# Designing a nanobody against a DUF4258 domain-containing protein

Target, a DUF4258 domain-containing protein from Pseudomonadota: MAERNIPEALLLELLDIGDTRYKDSERLWIAMSVADRHDNLICAAVVLEDRLVVKTIMHHFCWEE

Starting nanobody (numbered sequentially, not by an antibody scheme): QVQLVESGGGLVQAGGSLRLSCAASGYTSSIIIMGWFRQAPGKEREGVAAMLLRKGLALYADSVKGRFTISRDKGKNTVYLQMDSLKPEDTATYYCAAGEVDGYTELEDHWGQGTQVTVSS

Predicted complex (target, then binder):
Amino acid sequence: MAERNIPEALLLELLDIGDTRYKDSERLWIAMSVADRHDNLICAAVVLEDRLVVKTIMHHFCWEE
Amino acid sequence: QVQLVESGGGLVQAGGSLRLSCAASGYTSSIIIMGWFRQAPGKEREGVAAMLLRKGLALYADSVKGRFTISRDKGKNTVYLQMDSLKPEDTATYYCAAGEVDGYTELEDHWGQGTQVTVSS
């Protein structure tokens, strides 16, 4: 999946400077623009389940507005 | 290589409070998230609270929201779970967990040994 291809440095940058929105108390999204693409965000979904879940999603993420 | 040490469990009456601590040691620079999970006998393990360390953002299970608060010491890899207004259904073994970035995006989970919390009525 696309999340397995994100370099560690990019993930750490996302976690430092990305914009954050909660879906609910157990889930949030962090996203930022990819450097050479203005309409293409990367994001991580952080979910509290029976383990710590961080899934990264590249390409065409858009905030719901 | 990463070790998690939990403390603070015990027996408390309903309505009471406890504070759990979890200290991470070893090569901790790539830990990005820490959290608390619990498992009661005969039940599946469930998430209680977690914190994204770089932003200090918290997540909570609906069942504990408003009663439990996860926090951390800045400059240390230690998280706390303040548990207020405890109920008998909060009785469980509480486990600390840490998620480490390992290689190319996979999160490596580390778990503590667990600490018992028992809430009596």
């Amino acid at each position: 999946m696309a999340e397995r291809n994100i370099p560690e440095a990019l993930l750490l940058e996302l976690l430092d400077i990305g914009d954050t929105r909660y879906k609910d108390s157990e889930r949030l999204w962090i996203a930022m623009s990819v450097a050479d693409r203005h309409d293409n965000l990367i994001c991580a979904a952080v979910v509290l389940e029976d383990r710590l879940v961080v899934k990264t999603i590249m390409h065409h993420f858009c905030w719901e507005e | 290589q990463v070790q998690l040490v939990e403390s603070g469990g015990g027996l408390v009456q309903a309505g009471g409070s406890l504070r759990l601590s979890c200290a991470a040691s070893g090569y901790t620079s790539s830990i990005i998230i820490m959290g608390w999970f619990r498992q009661a006998p005969g039940k599946e393990r469930e998430g209680v609270a977690a914190m994204l360390l770089r932003k200090g953002l918290a997540l909570y299970a609906d069942s504990v929201k408003g009663r439990f608060t996860i926090s951390r010491d800045k400059g240390k890899n230690t998280v706390y779970l303040q548990m207020d207004s405890l109920k008998p259904e909060d009785t469980a073994t509480y486990y600390c967990a840490a998620g480490e970035v390992d290689g190319y995006t996979e999160l490596e989970d580390h778990w503590g040994q667990g600490t018992q919390v028992t809430v009596s009525s």

Nothing here was measured in the laboratory: all structures and binding effects are computational predictions.

## G35P

The binder's G35, in CDR1, only grazes the target's L52. With proline there, predicted affinity decreases, and the starting design remains the running best. P35 does rest against that leucine, but the binder's own L52 loses target L28 and V46, and its F37 loses target L48. The rigid ring may disturb the neighboring packing.

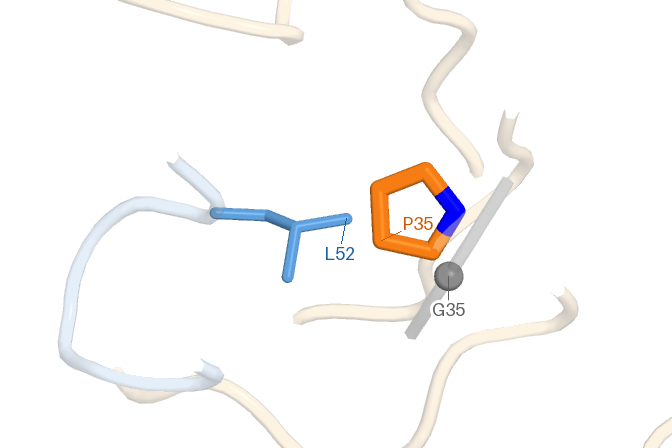
G35P beside target L52, with the old side chain in gray, the new one in orange and target residues in blue. Dashes in these pictures mark polar contacts in a single prediction; some don't hold up in repeat predictions, and the text doesn't count them.

## K55N

In CDR2, K55 lies against target L15 and G18 and hydrogen-bonds to the backbone of D16 and G18. Asparagine leaves predicted affinity essentially unchanged, and the swap is not kept. N55 bonds to the backbone of target L15 instead, so one polar contact seems able to substitute for the others.

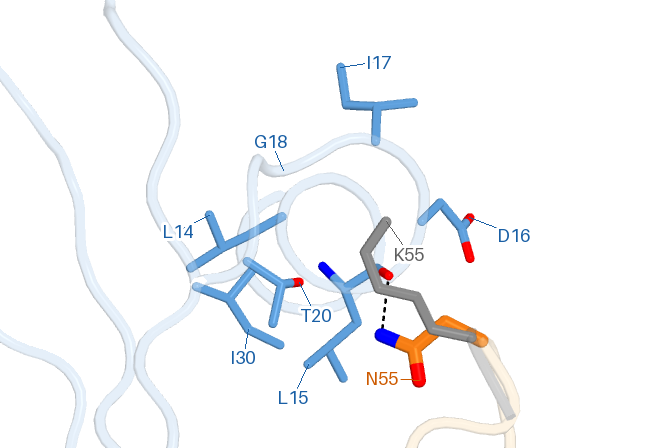
K55N with target L15, D16, G18 and T20.

## L52R

The binder's L52, in CDR2, sits against L28 and V46 on the target's strands. Arginine makes predicted affinity fall sharply, so leucine stays. No reliable binding pose emerges, probably because a long, charged side chain is costly to bury among hydrophobic residues.

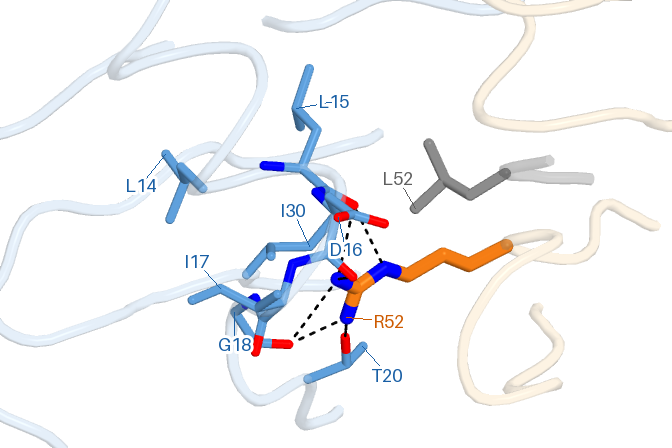
L52R with target L15, T20 and I30.

## K55N/A58F/Y104F/L107F

K55N returns with a neighboring CDR2 swap at A58, whose backbone bonds to target Y22. In CDR3, Y104 brushes target N5 and I6, while L107 contacts target L52 and V54.

Predicted affinity increases, and this variant becomes the running best. N55 again bonds to the target's L15 backbone, F58 keeps the Y22 bond, F104 remains peripheral and F107 meets the same partners as the leucine did. These similar contacts do not explain the gain. K55N was neutral alone, which suggests that the phenylalanines contribute, though none can be singled out.

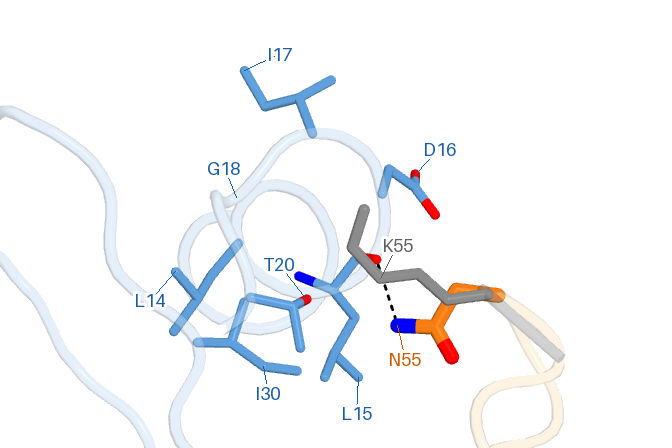
The K55N swap with target L15, D16, G18 and T20.

## L52Y/R54W/F58A/G103Y

The binder's L52 now touches target V46, and R54 lies along the target's helix at L12 and L15, forming a salt bridge with D16. F58 holds the backbone bond to target Y22, and G103 skims target E8.

The predicted effect is strongly negative, and the variant is dropped. It cannot be placed on the target with confidence. Crowding by the new aromatic rings is plausible, but the responsible swap is unknown.

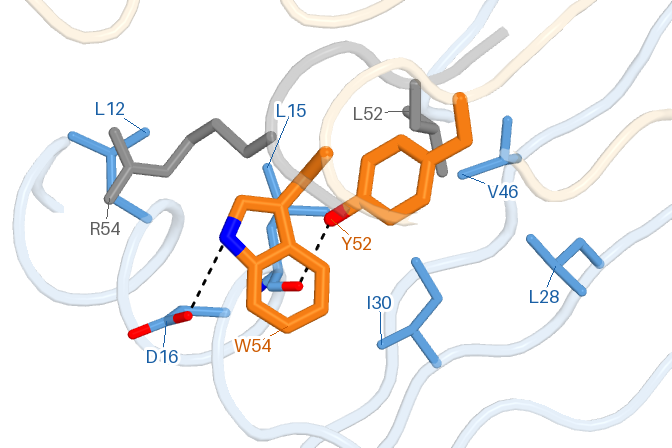
R54W and L52Y with target L12, L15, D16, L28 and V46.

## L57A/G99A/V101M/E106N

In CDR2, L57 contacts target T20 and L28. In CDR3, G99 just reaches target L52, V101 meets target E8 and L11, and E106 has no stable partner.

Predicted affinity rises, and all four swaps enter the running best. A57 makes only light contact and N106 still has no partner, but A99 rests against target L52 and M101 extends to target L12. The binder's L52 gains target L28 and I30, and its I33 gains V46. In this design F104 also occupies a largely hydrophobic target patch that includes L10, L11, I42 and M58. Better nonpolar packing probably underlies the gain, which belongs to the swaps as a group.

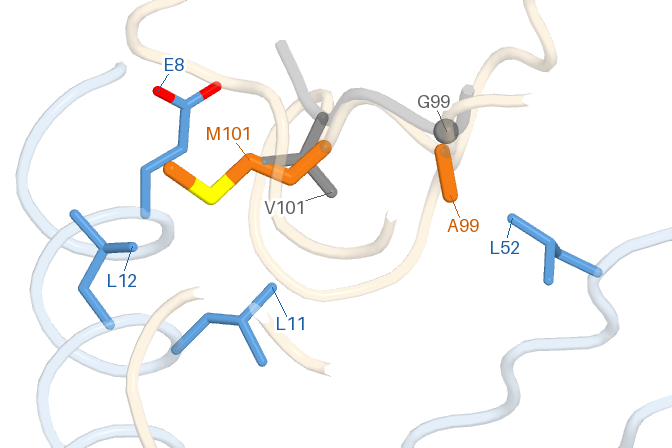
V101M and G99A with target E8, L11, L12 and L52.

## A57K/F58W/A98N/A99P

The binder's A57 lightly touches target T20, Y22 and L28, beside F58 and its bond to Y22. A98 grazes target L52, and A99 sits more firmly against it.

This variant is far inferior by the score and is set aside. K57 reaches target T20, W58 leans on Y22 and P99 retains L52, while N98 has no lasting contact. Binder I33 loses target V46, and binder L59 loses Y22. Asparagine and proline at the base of CDR3 may distort the loop, although the CDR2 swaps could also be responsible.

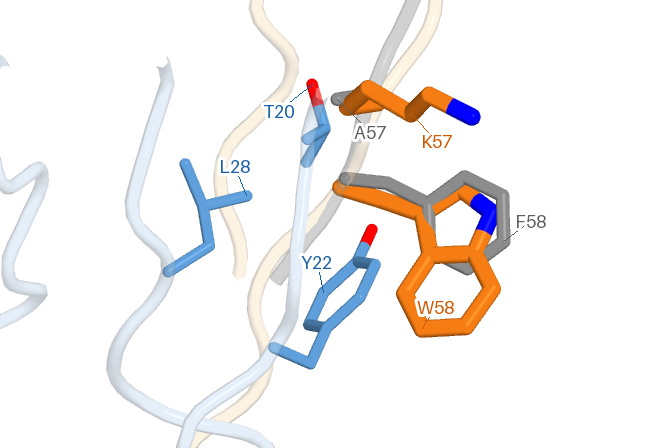
A57K and F58W with target T20, Y22 and L28.

## F58R

The binder's F58 engages target Y22 through its backbone. Changing it to arginine has no appreciable predicted effect, so the running best keeps phenylalanine. R58 makes the same hydrogen bond, which likely explains why such different side chains serve about equally well.

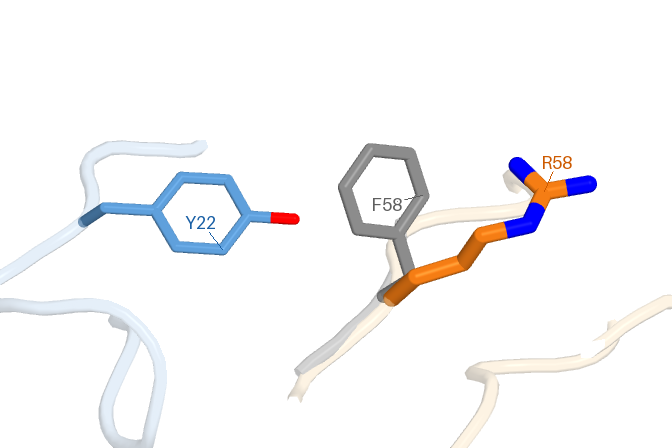
F58R beside target Y22.

## L59A

In CDR2, L59 nestles among target Y22, E26, R27, L28, V46 and L48. Predicted affinity decreases greatly with alanine, and leucine is retained. A59 reaches only E26 and L48, and the binder's L52 also loses target L28. A methyl group apparently cannot fill this site, marking L59 as a likely anchor.

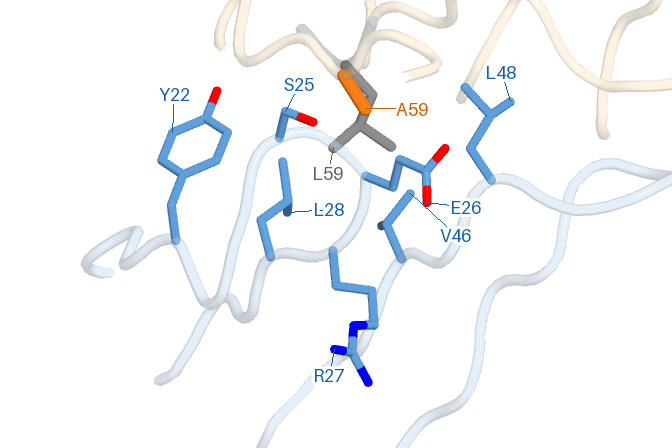
L59A with target Y22, E26, R27, L28, V46 and L48.

## A98Y/G103K/F104M/F107E

These swaps all lie in CDR3. A98 grazes target L52, and the backbone of G103 bonds to target E8. F104 fills the patch formed by target P7, L10, L11, L14, I42, T56 and M58, with a backbone bond to T56. F107 covers target L11, V54 and T56.

Predicted affinity falls steeply, and none of the swaps is kept. Y98 still only grazes target L52, K103 brushes V54, M104 moves to the target's K55 and E107 has no stable contact. The loop appears to have lost its hydrophobic hold, as might be expected when an aromatic ring gives way to a charge.

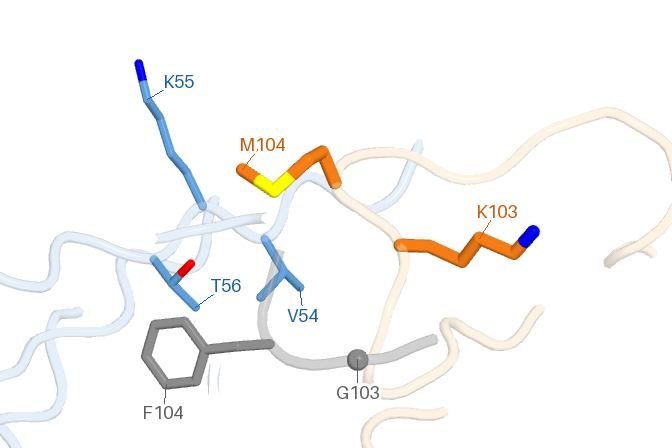
F104M and G103K with target V54, K55 and T56, the old binder overlaid on the new pose.

## L52G/N55Q/L59N/F104H

The binder's L52 contacts target L28, I30 and V46, while N55 bonds to target T20 and the L15 backbone. L59 sits in its site around target L28, and F104 in its patch around L11.

The predicted effect is very negative, leaving the running best unchanged. No dependable pose is found. Removing one hydrophobic side chain and making two others polar probably strips away too much packing.

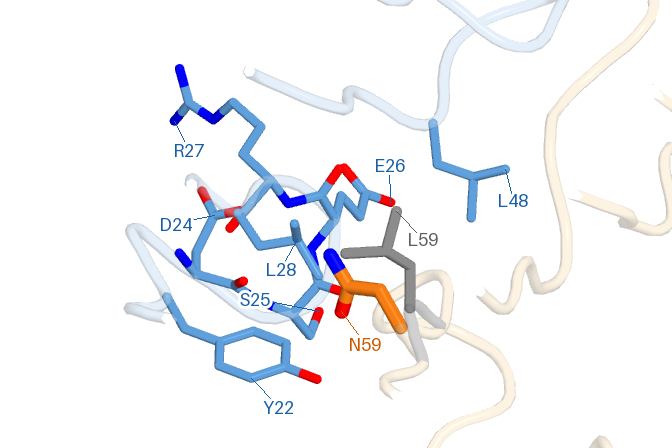
L59N with target Y22, E26, R27, L28 and L48, the variant overlaid on the earlier design's pose.

## N55K/F58A/M101V/F107L

Each swap restores a starting residue. Beforehand, N55 bonds to target L15 and T20, and F58 to Y22. M101 lies along target E8, L11 and L12, and F107 covers L11, V54 and T56.

Predicted affinity decreases markedly, and the reversions are discarded. K55 finds target L15, D16, G18 and I30, and A58 keeps the Y22 bond. However, V101 loses target L11, L107 holds only V54, and G103 loses its bond to E8. Since positions 55 and 58 have tolerated single swaps, the smaller CDR3 side chains are the likelier cause.

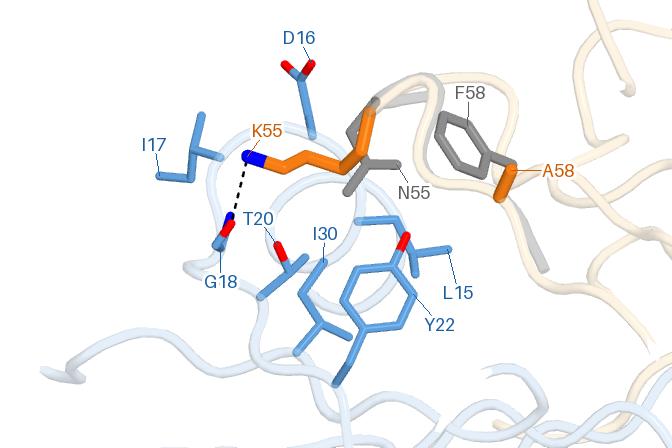
N55K and F58A with target L15, D16, G18, Y22 and I30.

## T105K

The binder's T105 makes only slight contact with target T56. With lysine, the variant is much inferior by the score, so threonine stays. K105 brushes target N5, F104 picks up target I6 and G103 loses its bond to E8. The loop seems to shift, suggesting that a residue with little contact can still help position its neighbors.

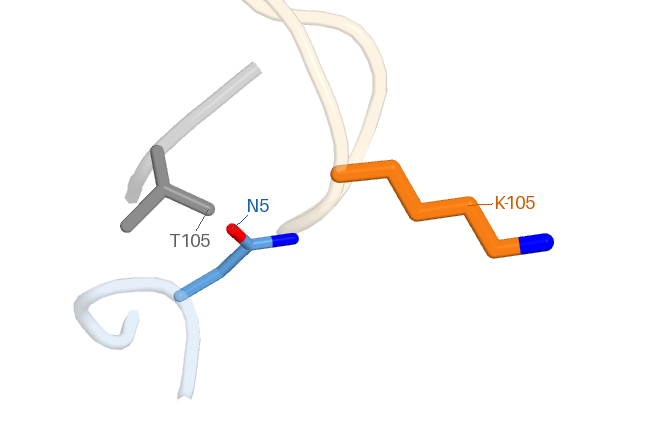
T105K near target N5, the old binder overlaid on the new pose.

## N55K/F58A/M101V/F104Y

The reversions at N55, F58 and M101 recur, affecting residues that touch target L15 and T20, Y22, and the E8 to L12 stretch, respectively. This time they accompany a swap of F104, seated in its hydrophobic patch.

There is a large fall in predicted affinity, and the running best stands. K55 contacts target L15, D16 and G18, A58 retains Y22, and V101 loses L12. Y104 leaves the patch, only skimming target I6, P7 and L11. Its hydroxyl may be hard to bury there, although the accompanying swaps prevent a firm conclusion.

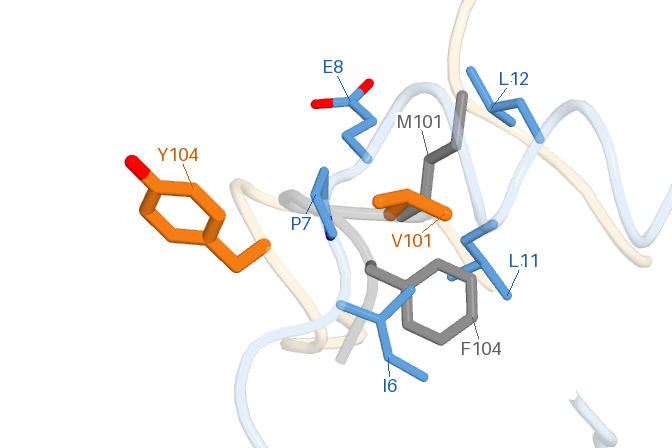
F104Y and M101V with target I6, P7, E8, L11 and L12, the old binder overlaid on the new pose.

## G103N

The binder's G103 bonds through its backbone to target E8. Asparagine has a strongly negative predicted effect and is not adopted. N103 makes no lasting contact, and the adjacent F104 loses target P7, L10 and L14. Glycine probably allows a tight fit or backbone turn that seats the phenylalanine.

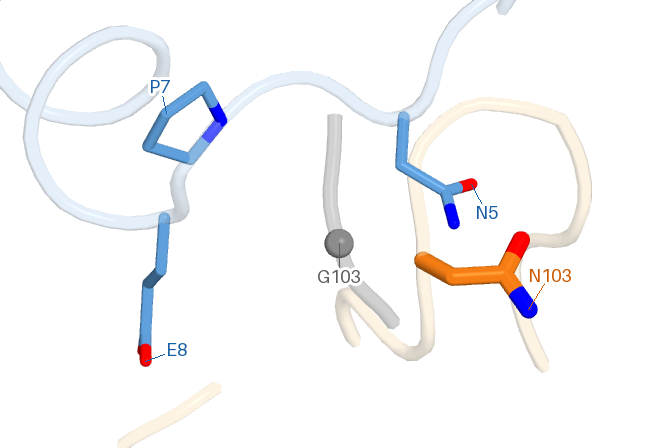
G103N with target N5, P7 and E8.

## F104W

Here the binder's F104, in the patch between the target's helix and its I42, T56 and M58, is swapped alone. Predicted affinity decreases, so phenylalanine remains. W104 keeps most of the same partners and a hydrogen bond to T56, but loses target L14. Binder N55 also loses its bond to target L15. The larger ring seems to fit less well.

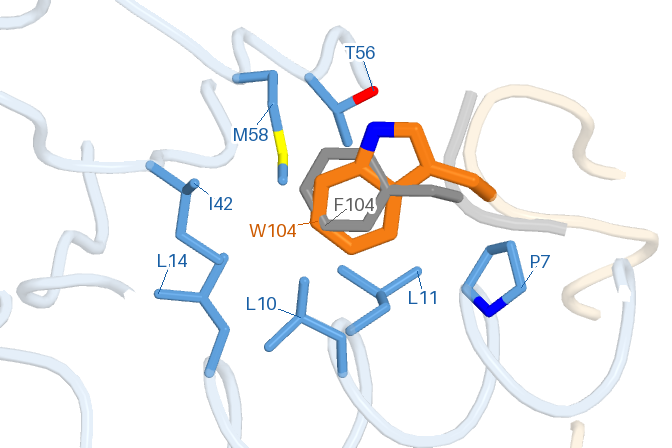
F104W with target P7, L10, L11, L14, I42, T56 and M58.

## S30D/F58W/D102T/F104Y

In CDR1, S30 grazes target E8. Binder D102 lies near that same negative charge and forms a salt bridge with target R4. F58 bonds to target Y22, and F104 fills its patch.

The variant is inferior by the score and is not carried forward. D30 touches target L12 and W58 keeps the Y22 bond, but T102 has no stable partner. Y104 again sits outside the patch, now against target N5 and P7, and F107 loses T56. Lost aromatic packing and the missing salt bridge could both contribute.

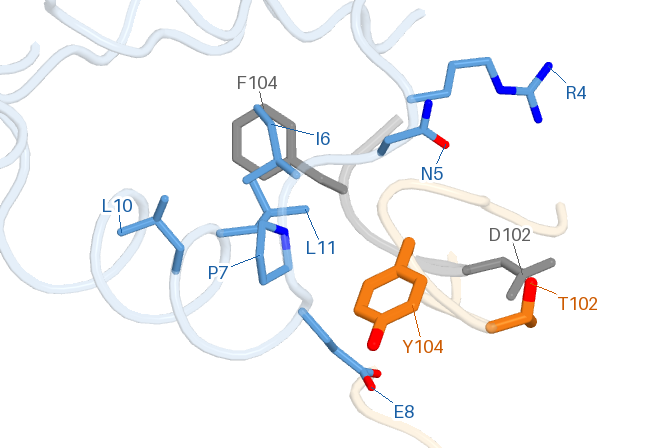
F104Y and D102T with target R4, N5, P7, E8 and L11.

## L52I

The binder's L52 rests against target L28, I30 and V46. With isoleucine, predicted affinity increases, making this the running best. I52 keeps L28 and I30 and trades V46 for L15 on the target's helix. Its branching may suit the space between helix and strands while preserving hydrophobic character. The gain comes despite the loss of binder R54's salt bridge with target D16.

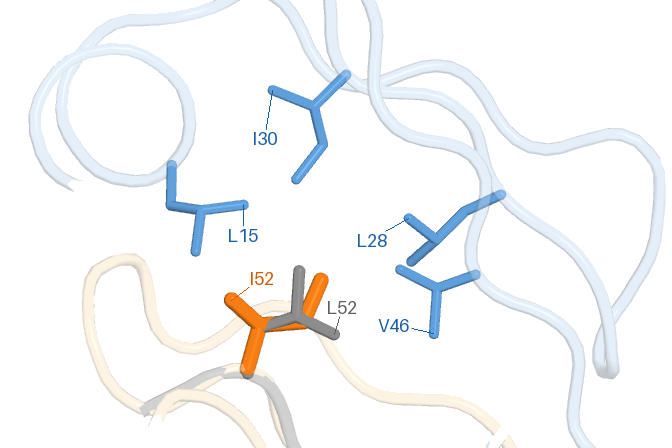
L52I with target L15, L28, I30 and V46.

## F58Y/L59V/F104W/T105S

The binder's F58 bonds to target Y22, and L59 fills the site that includes Y22, L28 and V46. F104 occupies its patch, with T105 lightly touching target T56.

Predicted affinity falls a long way, and the variant is dropped. Y58 preserves the backbone bond, but V59 loses target Y22 and V46. W104 moves out to target N5, while S105 touches target I6 and bonds to the R4 backbone. Weakening both anchors is the likely problem, consistent with the single swaps L59A and F104W.

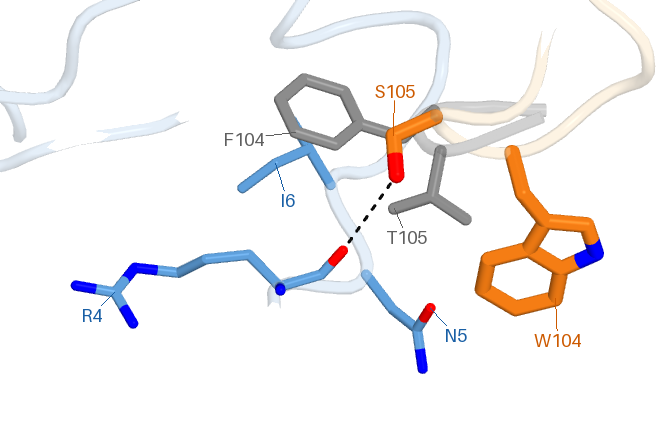
F104W and T105S with target R4, N5 and I6, the old binder overlaid on the new pose.

## The best design

The overall best carries L52I/K55N/L57A/A58F/G99A/V101M/Y104F/E106N/L107F. It is far superior to the start by the score, though its predicted interface is only moderately confident.

Final sequence: QVQLVESGGGLVQAGGSLRLSCAASGYTSSIIIMGWFRQAPGKEREGVAAMILRNGAFLYADSVKGRFTISRDKGKNTVYLQMDSLKPEDTATYYCAAAEMDGFTNFEDHWGQGTQVTVSS

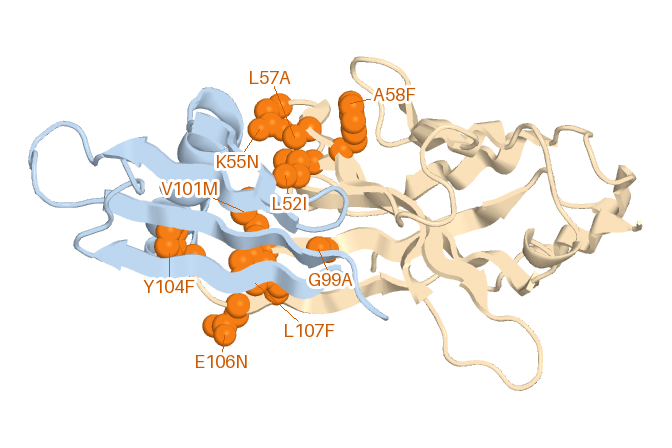
The whole final complex, with the target in pale blue, the binder in pale orange and side chains that differ from the start as orange spheres.

## What this target wants from a binder

The predictions favor well-fitted hydrophobic side chains. In CDR2, they favor isoleucine at binder position 52, between target L15, L28 and I30, and leucine at 59, spanning target Y22 to L48. Position 55 accepts lysine or asparagine, and position 58, which bonds through its backbone, accepts phenylalanine or arginine.

In CDR3, the predictions favor phenylalanine at 104 for the patch around target L10, L11, I42 and M58, flanked by G103 and T105. Binder M101 and F107 cover target L11 and its surroundings, although their support comes only from combined swaps. Framework contacts persist from start to finish, including binder F37 against target L48 and L52, and binder Y60 bonded to target S25.

The predictions argue against a charge at binder position 52, a smaller residue at 59, proline at 35, and tryptophan or probably tyrosine at 104. They also disfavor asparagine at 103 and lysine at 105, which appear to unsettle the loop holding F104 in place.